# Designing a nanobody against ribosomal protein uL29

The target is the bacterial large ribosomal subunit protein uL29.

Target sequence: MKVGELRELSMQELVERGKELAMELFNLRFQMATGQLSNHTAIKKTKKDIARVKTVLKEKDARRDSAES

Starting nanobody, numbered sequentially along the chain: QVQLQESGGGLEQPGGSLRLSCATSGVDFDIQLTGWYRQAPGKQRELVATFADGGLTRYADFVEGRFTISRDNAKNTVYLQMNGLRPEDTAVYYCHALLESRRTGGMYNYWGQGTQVTVSS

Co-folded model of the target and the binder:
Amino acid sequence: MKVGELRELSMQELVERGKELAMELFNLRFQMATGQLSNHTAIKKTKKDIARVKTVLKEKDARRDSAES
Amino acid sequence: QVQLQESGGGLEQPGGSLRLSCATSGVDFDIQLTGWYRQAPGKQRELVATFADGGLTRYADFVEGRFTISRDNAKNTVYLQMNGLRPEDTAVYYCHALLESRRTGGMYNYWGQGTQVTVSS
Repeated sequence: MKVGELRELSMQELVERGKELAMELFNLRFQMATGQLSNHTAIKKTKKDIARVKTVLKEKDARRDSAES
Repeated sequence: QVQLQESGGGLEQPGGSLRLSCATSGVDFDIQLTGWYRQAPGKQRELVATFADGGLTRYADFVEGRFTISRDNAKNTVYLQMNGLRPEDTAVYYCHALLESRRTGGMYNYWGQGTQVTVSS
């Protein structure tokens, strides 16, 4: 998912998206461990998506904190 | 140059307990997944339990709540507490790690040499 699309999500939706990505990452790692997945492109993409979610969450926290002060 | 070292296997009576340990050593790798597999004579290697970051775990159905996987991150050591042992648990137990190279980004499966667990009356 592109960063711009993530910025349209609420903080709660981003938290849920992050949980979904963590479970997907676990399943992909397990598939690689069992020989069901032969390359790691999906793992790298999922890790990047998790990093993007974390970045957008930090951005929203920063905007919220500024509005409150 | 990754090394996985298992310990804690042995002979036990039905209903007994064992604790397996697996220490992971090496440089320039990030641990993605760790766990335990087993292989009885004439059978395929099968999952026993696996552990990932964030405390996510998976157990094979045959474990039936008798085994618990845990990890000491400071020591890079994963444990399998085995309670309620049964004769059908007799197998070689292998430590497993899925590691990502920090140098290349490649993903590699590493296996220990195995530790024998024997459960007999």

Every structure and binding outcome here is a computer prediction, not a measurement.

## CDR1 and CDR2 along the target's helix

The first variant combines p.Gln32Asp in the nanobody's CDR1 with p.Leu56Tyr in CDR2. Gln32 hydrogen-bonds to target Arg29, while Leu56 rests against target Met23 and Phe26. The variant ranks higher and becomes the template, the design on which further swaps are made. Asp32 forms a salt bridge with Arg29, and Tyr56 extends its reach to target Ala22. Charge pairing or broader nonpolar contact could each explain the gain.

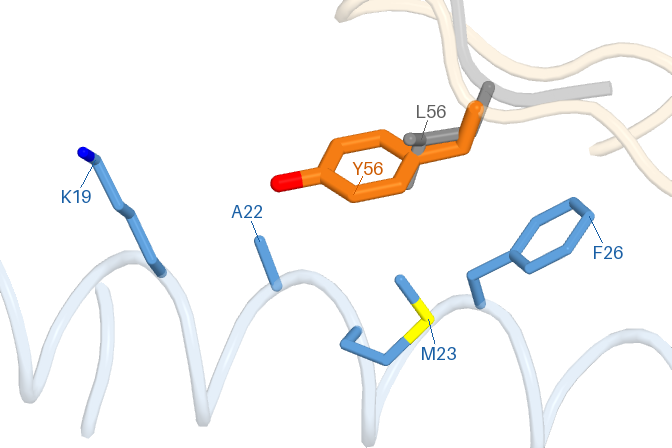
p.Leu56Tyr beside target Ala22, Met23 and Phe26, with the old side chain gray, the new one orange and target residues blue. Dashes in these pictures mark polar contacts in a single prediction; a bond that most other predictions lack is treated as absent in the text.

The swap p.Gly54Tyr puts a ring at a CDR2 position with no steady target contact. Predicted affinity decreases. Tyr54 reaches target Ala22 and binder Asp53 gains a salt bridge to target Arg29, so the contacts do not explain the loss.

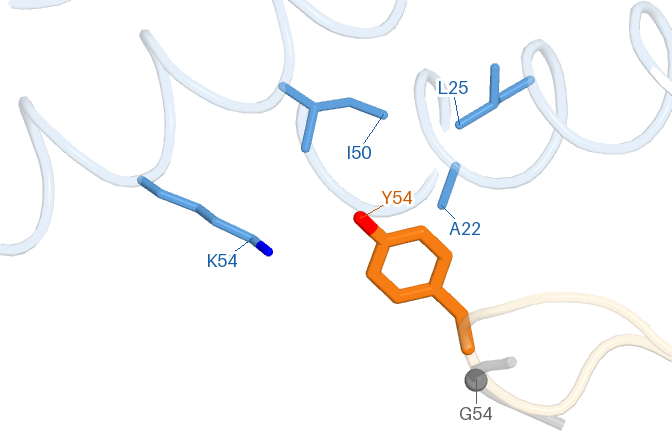
p.Gly54Tyr near target Ala22, Ile50 and Lys54.

## Across the three loops

One variant joins p.Asp32Glu, p.Ala52Pro, p.Thr57Phe and p.Met107Lys. In the template, Asp32 pairs with target Arg29, Ala52 touches target Phe26, Thr57 grazes that ring, and CDR3's Met107 lies against target Met32, His40 and Ile43. The variant falls far behind in the prediction, with no reliable binding pose. Proline may distort CDR2, or lysine may bury a charge, but neither is tested alone.

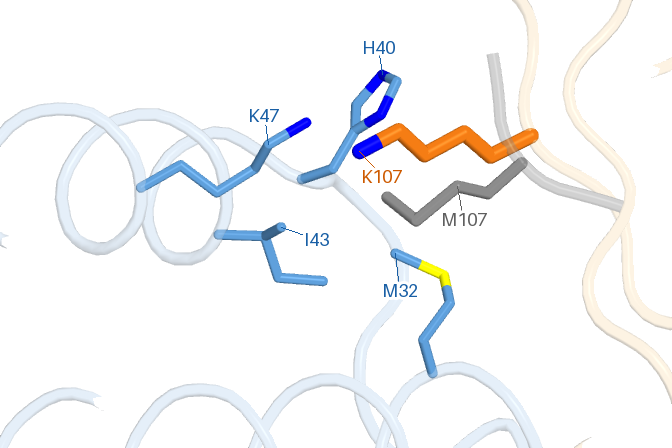
p.Met107Lys overlaid on the template's pose, near target Met32, His40, Ile43 and Lys47.

In CDR3, p.Gly105Phe replaces a glycine that only brushes target His40. The ranking is essentially unchanged, and the template stays. Phe105 finds no lasting contact, so the ring apparently adds nothing.

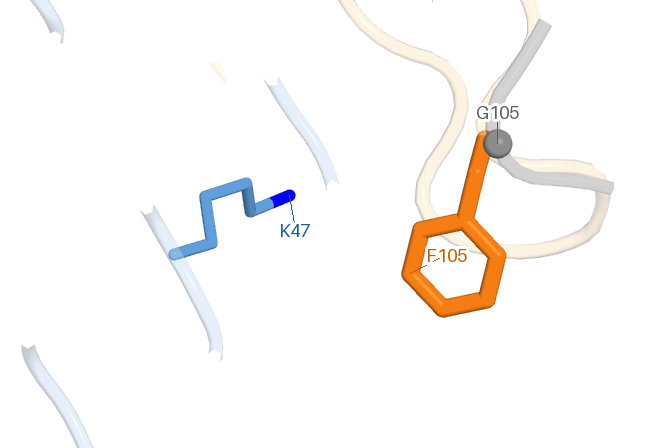
p.Gly105Phe near target Lys47.

Next, p.Asp32Tyr, p.Thr50Ile, p.Gly105Tyr and p.Gly106Asp come together. Asp32 pairs with target Arg29, and CDR2's Thr50 sits against target Phe26 and Phe30. Gly105 skims target His40, while Gly106 has no steady partner. By the model, this variant is far less likely to bind, and its placement is uncertain. Losing the acid at 32 is one of several possible causes.

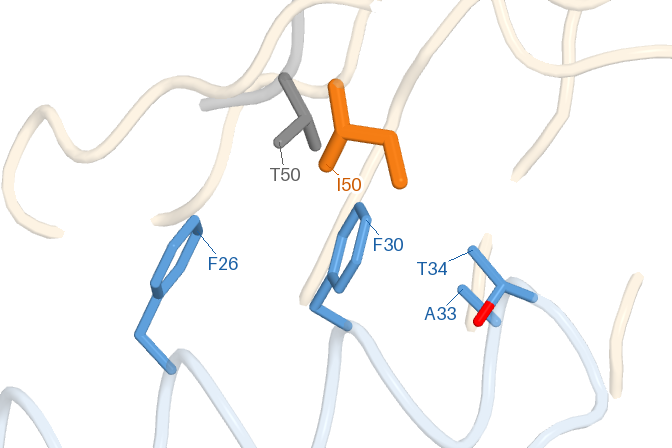
p.Thr50Ile near target Phe26, Phe30, Ala33 and Thr34.

## Around target Phe26, Arg29 and Phe30

The swap p.Thr57Val trades a hydroxyl for a methyl at a residue that just grazes target Phe26. Predicted affinity holds about level, and the template keeps threonine. Valine's contact is equally faint, suggesting that this hydroxyl matters little.

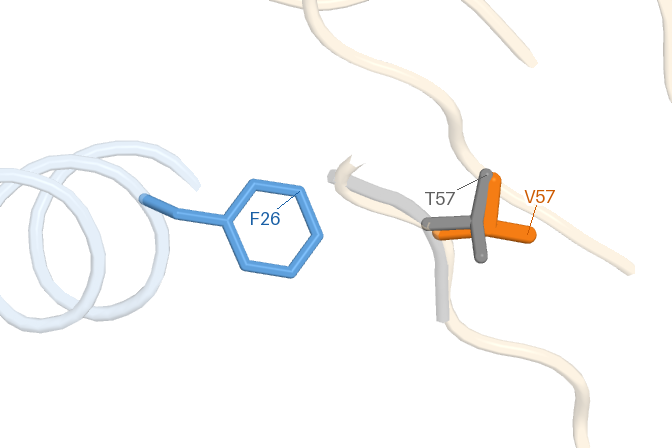
p.Thr57Val near target Phe26.

With p.Thr50Phe, an aromatic ring replaces the threonine lying against target Phe26 and Phe30. The variant ranks far lower, and the model cannot place it with confidence. There is probably too little room for another ring.

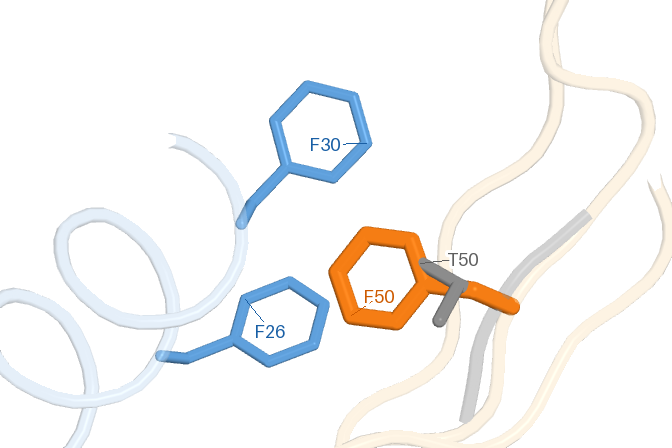
p.Thr50Phe overlaid on the template's pose, beside target Phe26 and Phe30.

Another variant pairs p.Asp32Tyr with p.Asn109Phe. Asp32 holds target Arg29, while CDR3's Asn109 touches target Ala33 and hydrogen-bonds to its backbone. Predicted affinity decreases sharply, and no dependable pose emerges. Tyrosine lacks the negative charge and phenylalanine cannot donate the hydrogen bond, so either swap could be responsible.

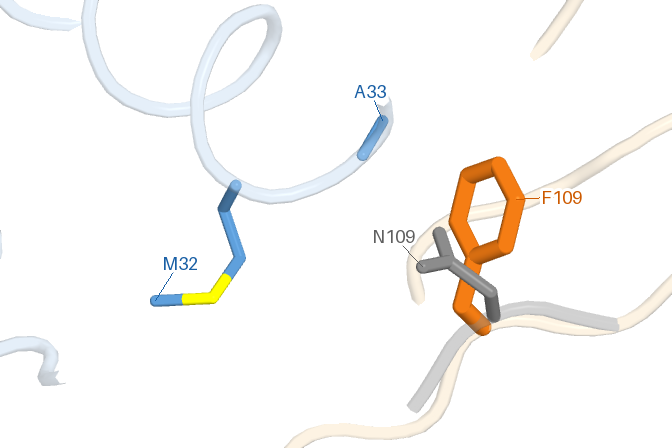
p.Asn109Phe overlaid on the template's pose, beside target Met32 and Ala33.

The swaps p.Thr50Ser and p.Asn109Ser shrink the residues that meet the target's Phe26–Phe30 pair and Ala33, respectively. This variant comes out far behind in the prediction, without a trustworthy pose. Serine stays polar, but it may leave a gap at 50 or fall short of the target backbone at 109.

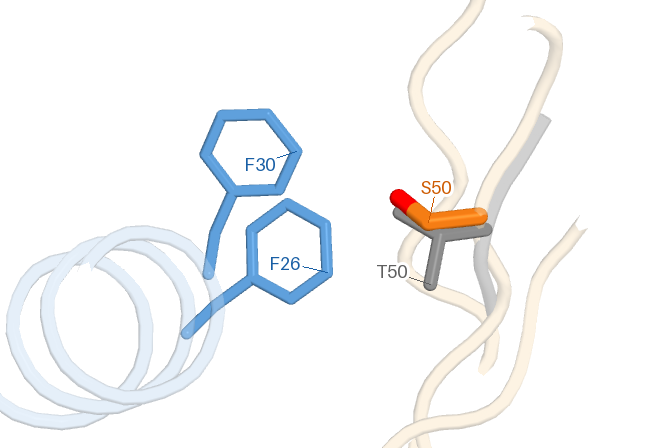
p.Thr50Ser beside target Phe26 and Phe30.

The swap p.Tyr56Lys puts a charge where tyrosine covers target Ala22, Met23 and Phe26. The variant ranks lower. Lys56 makes no steady contact, and the pose shifts: binder Leu33 leaves Phe26, and Thr50 leaves both target rings. New salt bridges, from binder Asp32 to target Lys47 and binder Glu100 to target Lys44, apparently fail to compensate. The patch seems to need a hydrophobic partner.

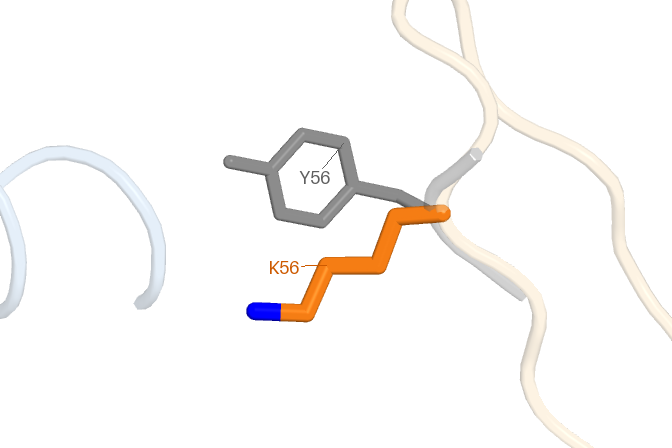
p.Tyr56Lys, with the template overlaid on the variant's pose.

## The leucines and charges of the binding face

One variant combines p.Leu33Val in CDR1 with p.Leu98Phe in CDR3. Leu33 nestles among target Phe26, Arg29 and Phe30, and Leu98 meets target Arg29 and Met32. The model finds binding far less likely and offers no convincing pose. Both replacements are hydrophobic, which points to shape as the problem at one or both sites.

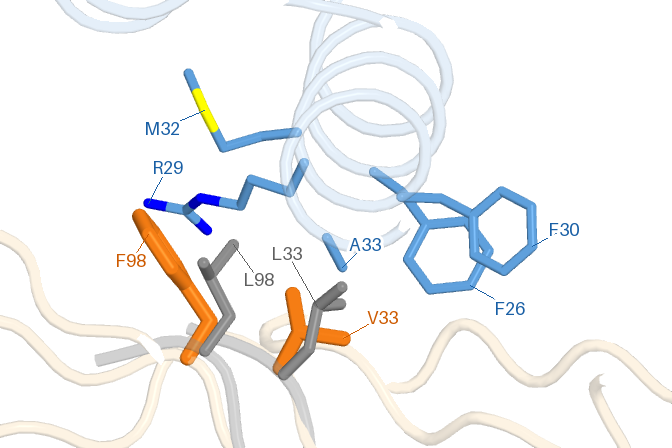
p.Leu33Val and p.Leu98Phe overlaid on the template's pose, near target Phe26, Arg29, Phe30 and Met32.

Alone, p.Leu33Phe enlarges the residue lying among target Phe26, Arg29 and Phe30. Predicted affinity decreases. Phe33 keeps Phe26 and Arg29 but loses Phe30, and as the pose moves, binder Thr50, Ala52 and Tyr56 also lose contacts. The ring probably fits this space less well than leucine.

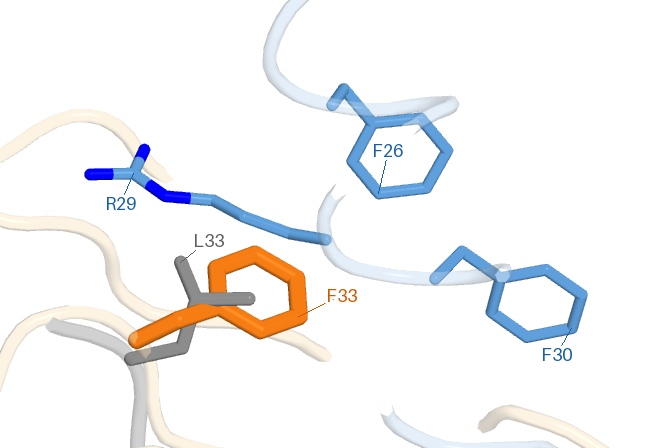
p.Leu33Phe beside target Phe26, Arg29 and Phe30, with the template overlaid on the variant's pose.

The swap p.Asp32Leu replaces the salt-bridge partner of target Arg29 with a hydrocarbon of similar shape. The variant ranks far lower, with no reliable pose. Since the starting glutamine also bonds to Arg29, the position likely needs a well-placed polar group.

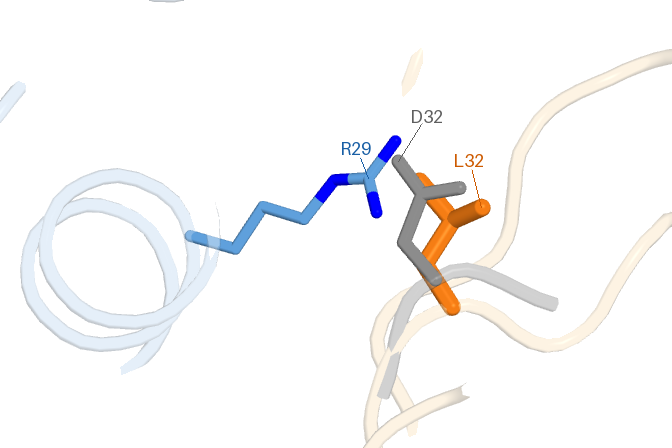
p.Asp32Leu beside target Arg29.

Next come p.Arg58Tyr in CDR2 and p.Glu100Asp in CDR3. Arg58 lies along target Phe26 and Phe30, while Glu100 forms salt bridges with target Arg29 and Lys47. The pair comes out behind in the prediction. Tyr58 keeps only Phe26, and Asp100 retains Lys47 but exchanges Arg29 for target Lys44. Binder Leu33 and Thr50 also lose aromatic contacts, so either swap may loosen the hold on the target's rings.

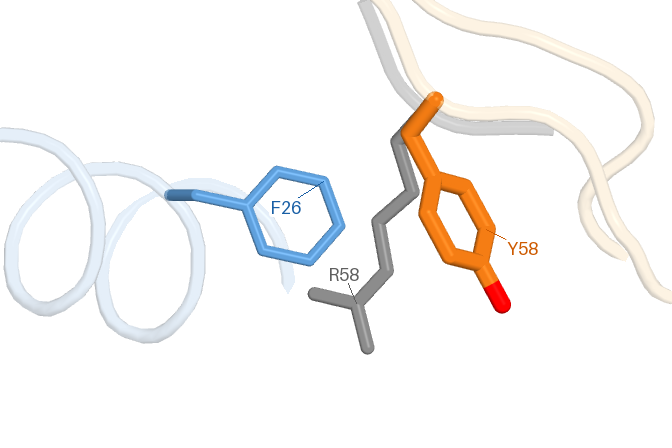
p.Arg58Tyr beside target Phe26, with the template overlaid on the variant's pose.

The swap p.Leu98Val shortens the side chain touching target Arg29 and Met32. Predicted affinity drops steeply, and the model settles on no credible pose. Valine probably cannot fill the space that leucine occupies.

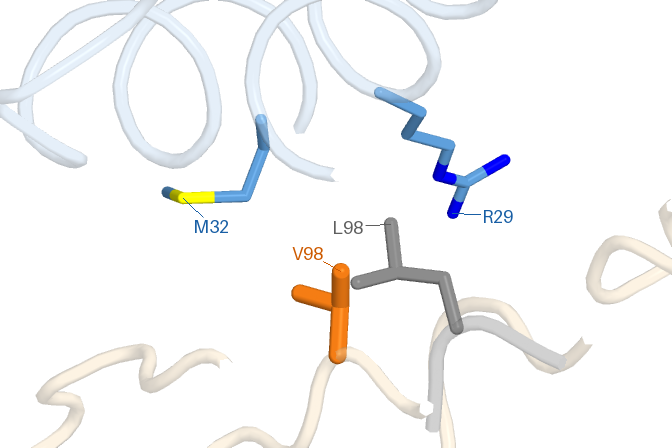
p.Leu98Val beside target Arg29 and Met32.

## The CDR2 loop

With p.Ala52Gly, the binder gives up a methyl group resting against target Phe26. The variant ranks higher and becomes the template. Gly52 hardly meets Phe26, so added contact is not the explanation. Extra room or backbone freedom may let the loop settle better.

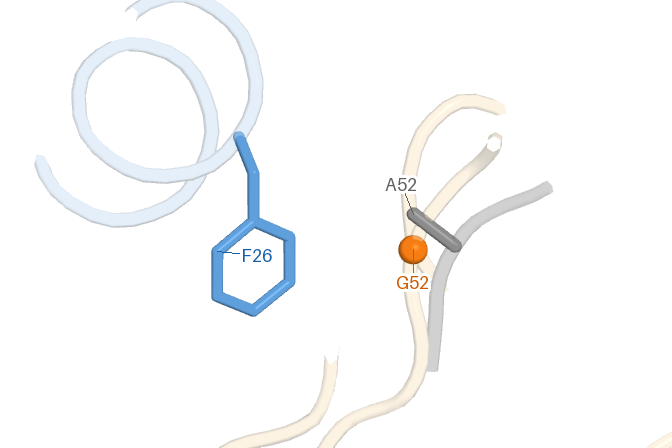
p.Ala52Gly beside target Phe26.

Another variant combines p.Asp28Gly, p.Gly54Tyr, p.Tyr56Leu and p.Thr57Ala. CDR1's Asp28 and CDR2's Gly54 have no steady partners, Tyr56 covers target Ala22, Met23 and Phe26, and Thr57 skims Phe26. The model finds this variant more likely to bind, and it becomes the template.

Tyr54 now touches target Ala22 and Ile50 and hydrogen-bonds to target Lys54, while binder Asp53 pairs with target Arg29. Leu56 keeps the tyrosine's partners, Gly28 makes no steady contact, and Ala57 remains marginal. Since Tyr54 ranks lower in the earlier template, its value may depend on smaller neighbours such as Gly52 and Leu56, though no single swap can take the credit.

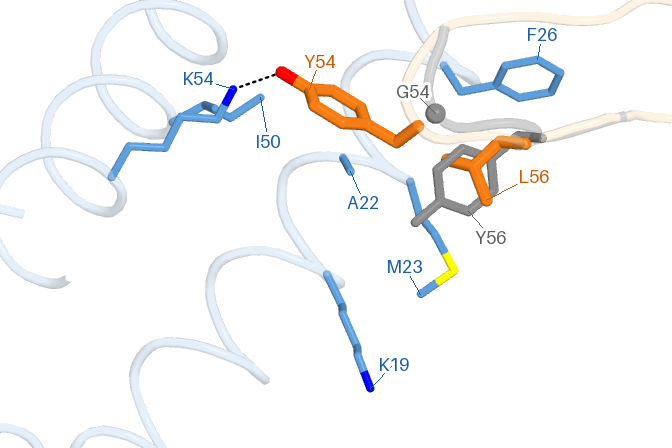
p.Tyr56Leu and p.Gly54Tyr near target Ala22, Met23, Phe26, Ile50 and Lys54.

## What the target asks of a binder

This last template is the best design overall. It ranks far above the start, and its predicted interface is moderately confident.

Final sequence: QVQLQESGGGLEQPGGSLRLSCATSGVGFDIDLTGWYRQAPGKQRELVATFGDYGLARYADFVEGRFTISRDNAKNTVYLQMNGLRPEDTAVYYCHALLESRRTGGMYNYWGQGTQVTVSS

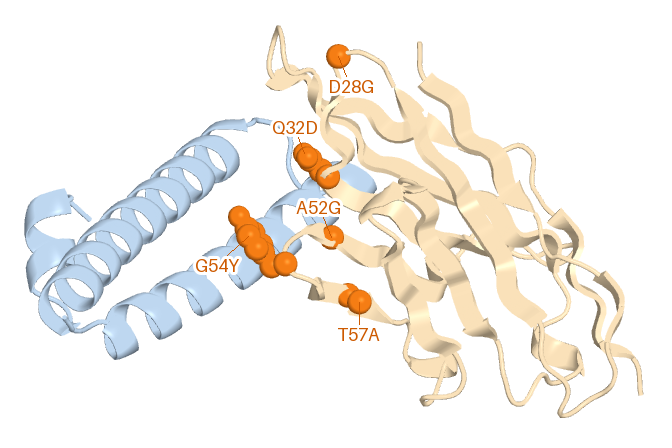
The final complex, with the target pale blue, the binder pale orange and side chains that differ from the start shown as orange spheres.

The predictions favor a close fit around target Phe26 and Phe30, supplied by binder Leu33, framework Leu47, a compact Thr50 and the long Arg58. Target Ala22 and Met23 suit a hydrophobic residue at binder position 56. Glycine is preferred to alanine at 52, and with these neighbours Tyr54 can reach target Ile50 and Lys54.

Target Arg29 favors acidic partners, here binder Asp32, Asp53 and Glu100, the last also pairing with target Lys47. Around target Met32 and Ala33, the favored design keeps hydrophobic Leu98 and Met107, with Asn109 hydrogen-bonding to the backbone.

The predictions argue against a nonpolar residue at binder position 32, bulky rings at 33 or 50, lysine at 56 and a shorter side chain at 98. The single swaps at peripheral positions 57 and 105 make little difference, and new salt bridges do not appear to repay lost contact with the target's aromatic pair.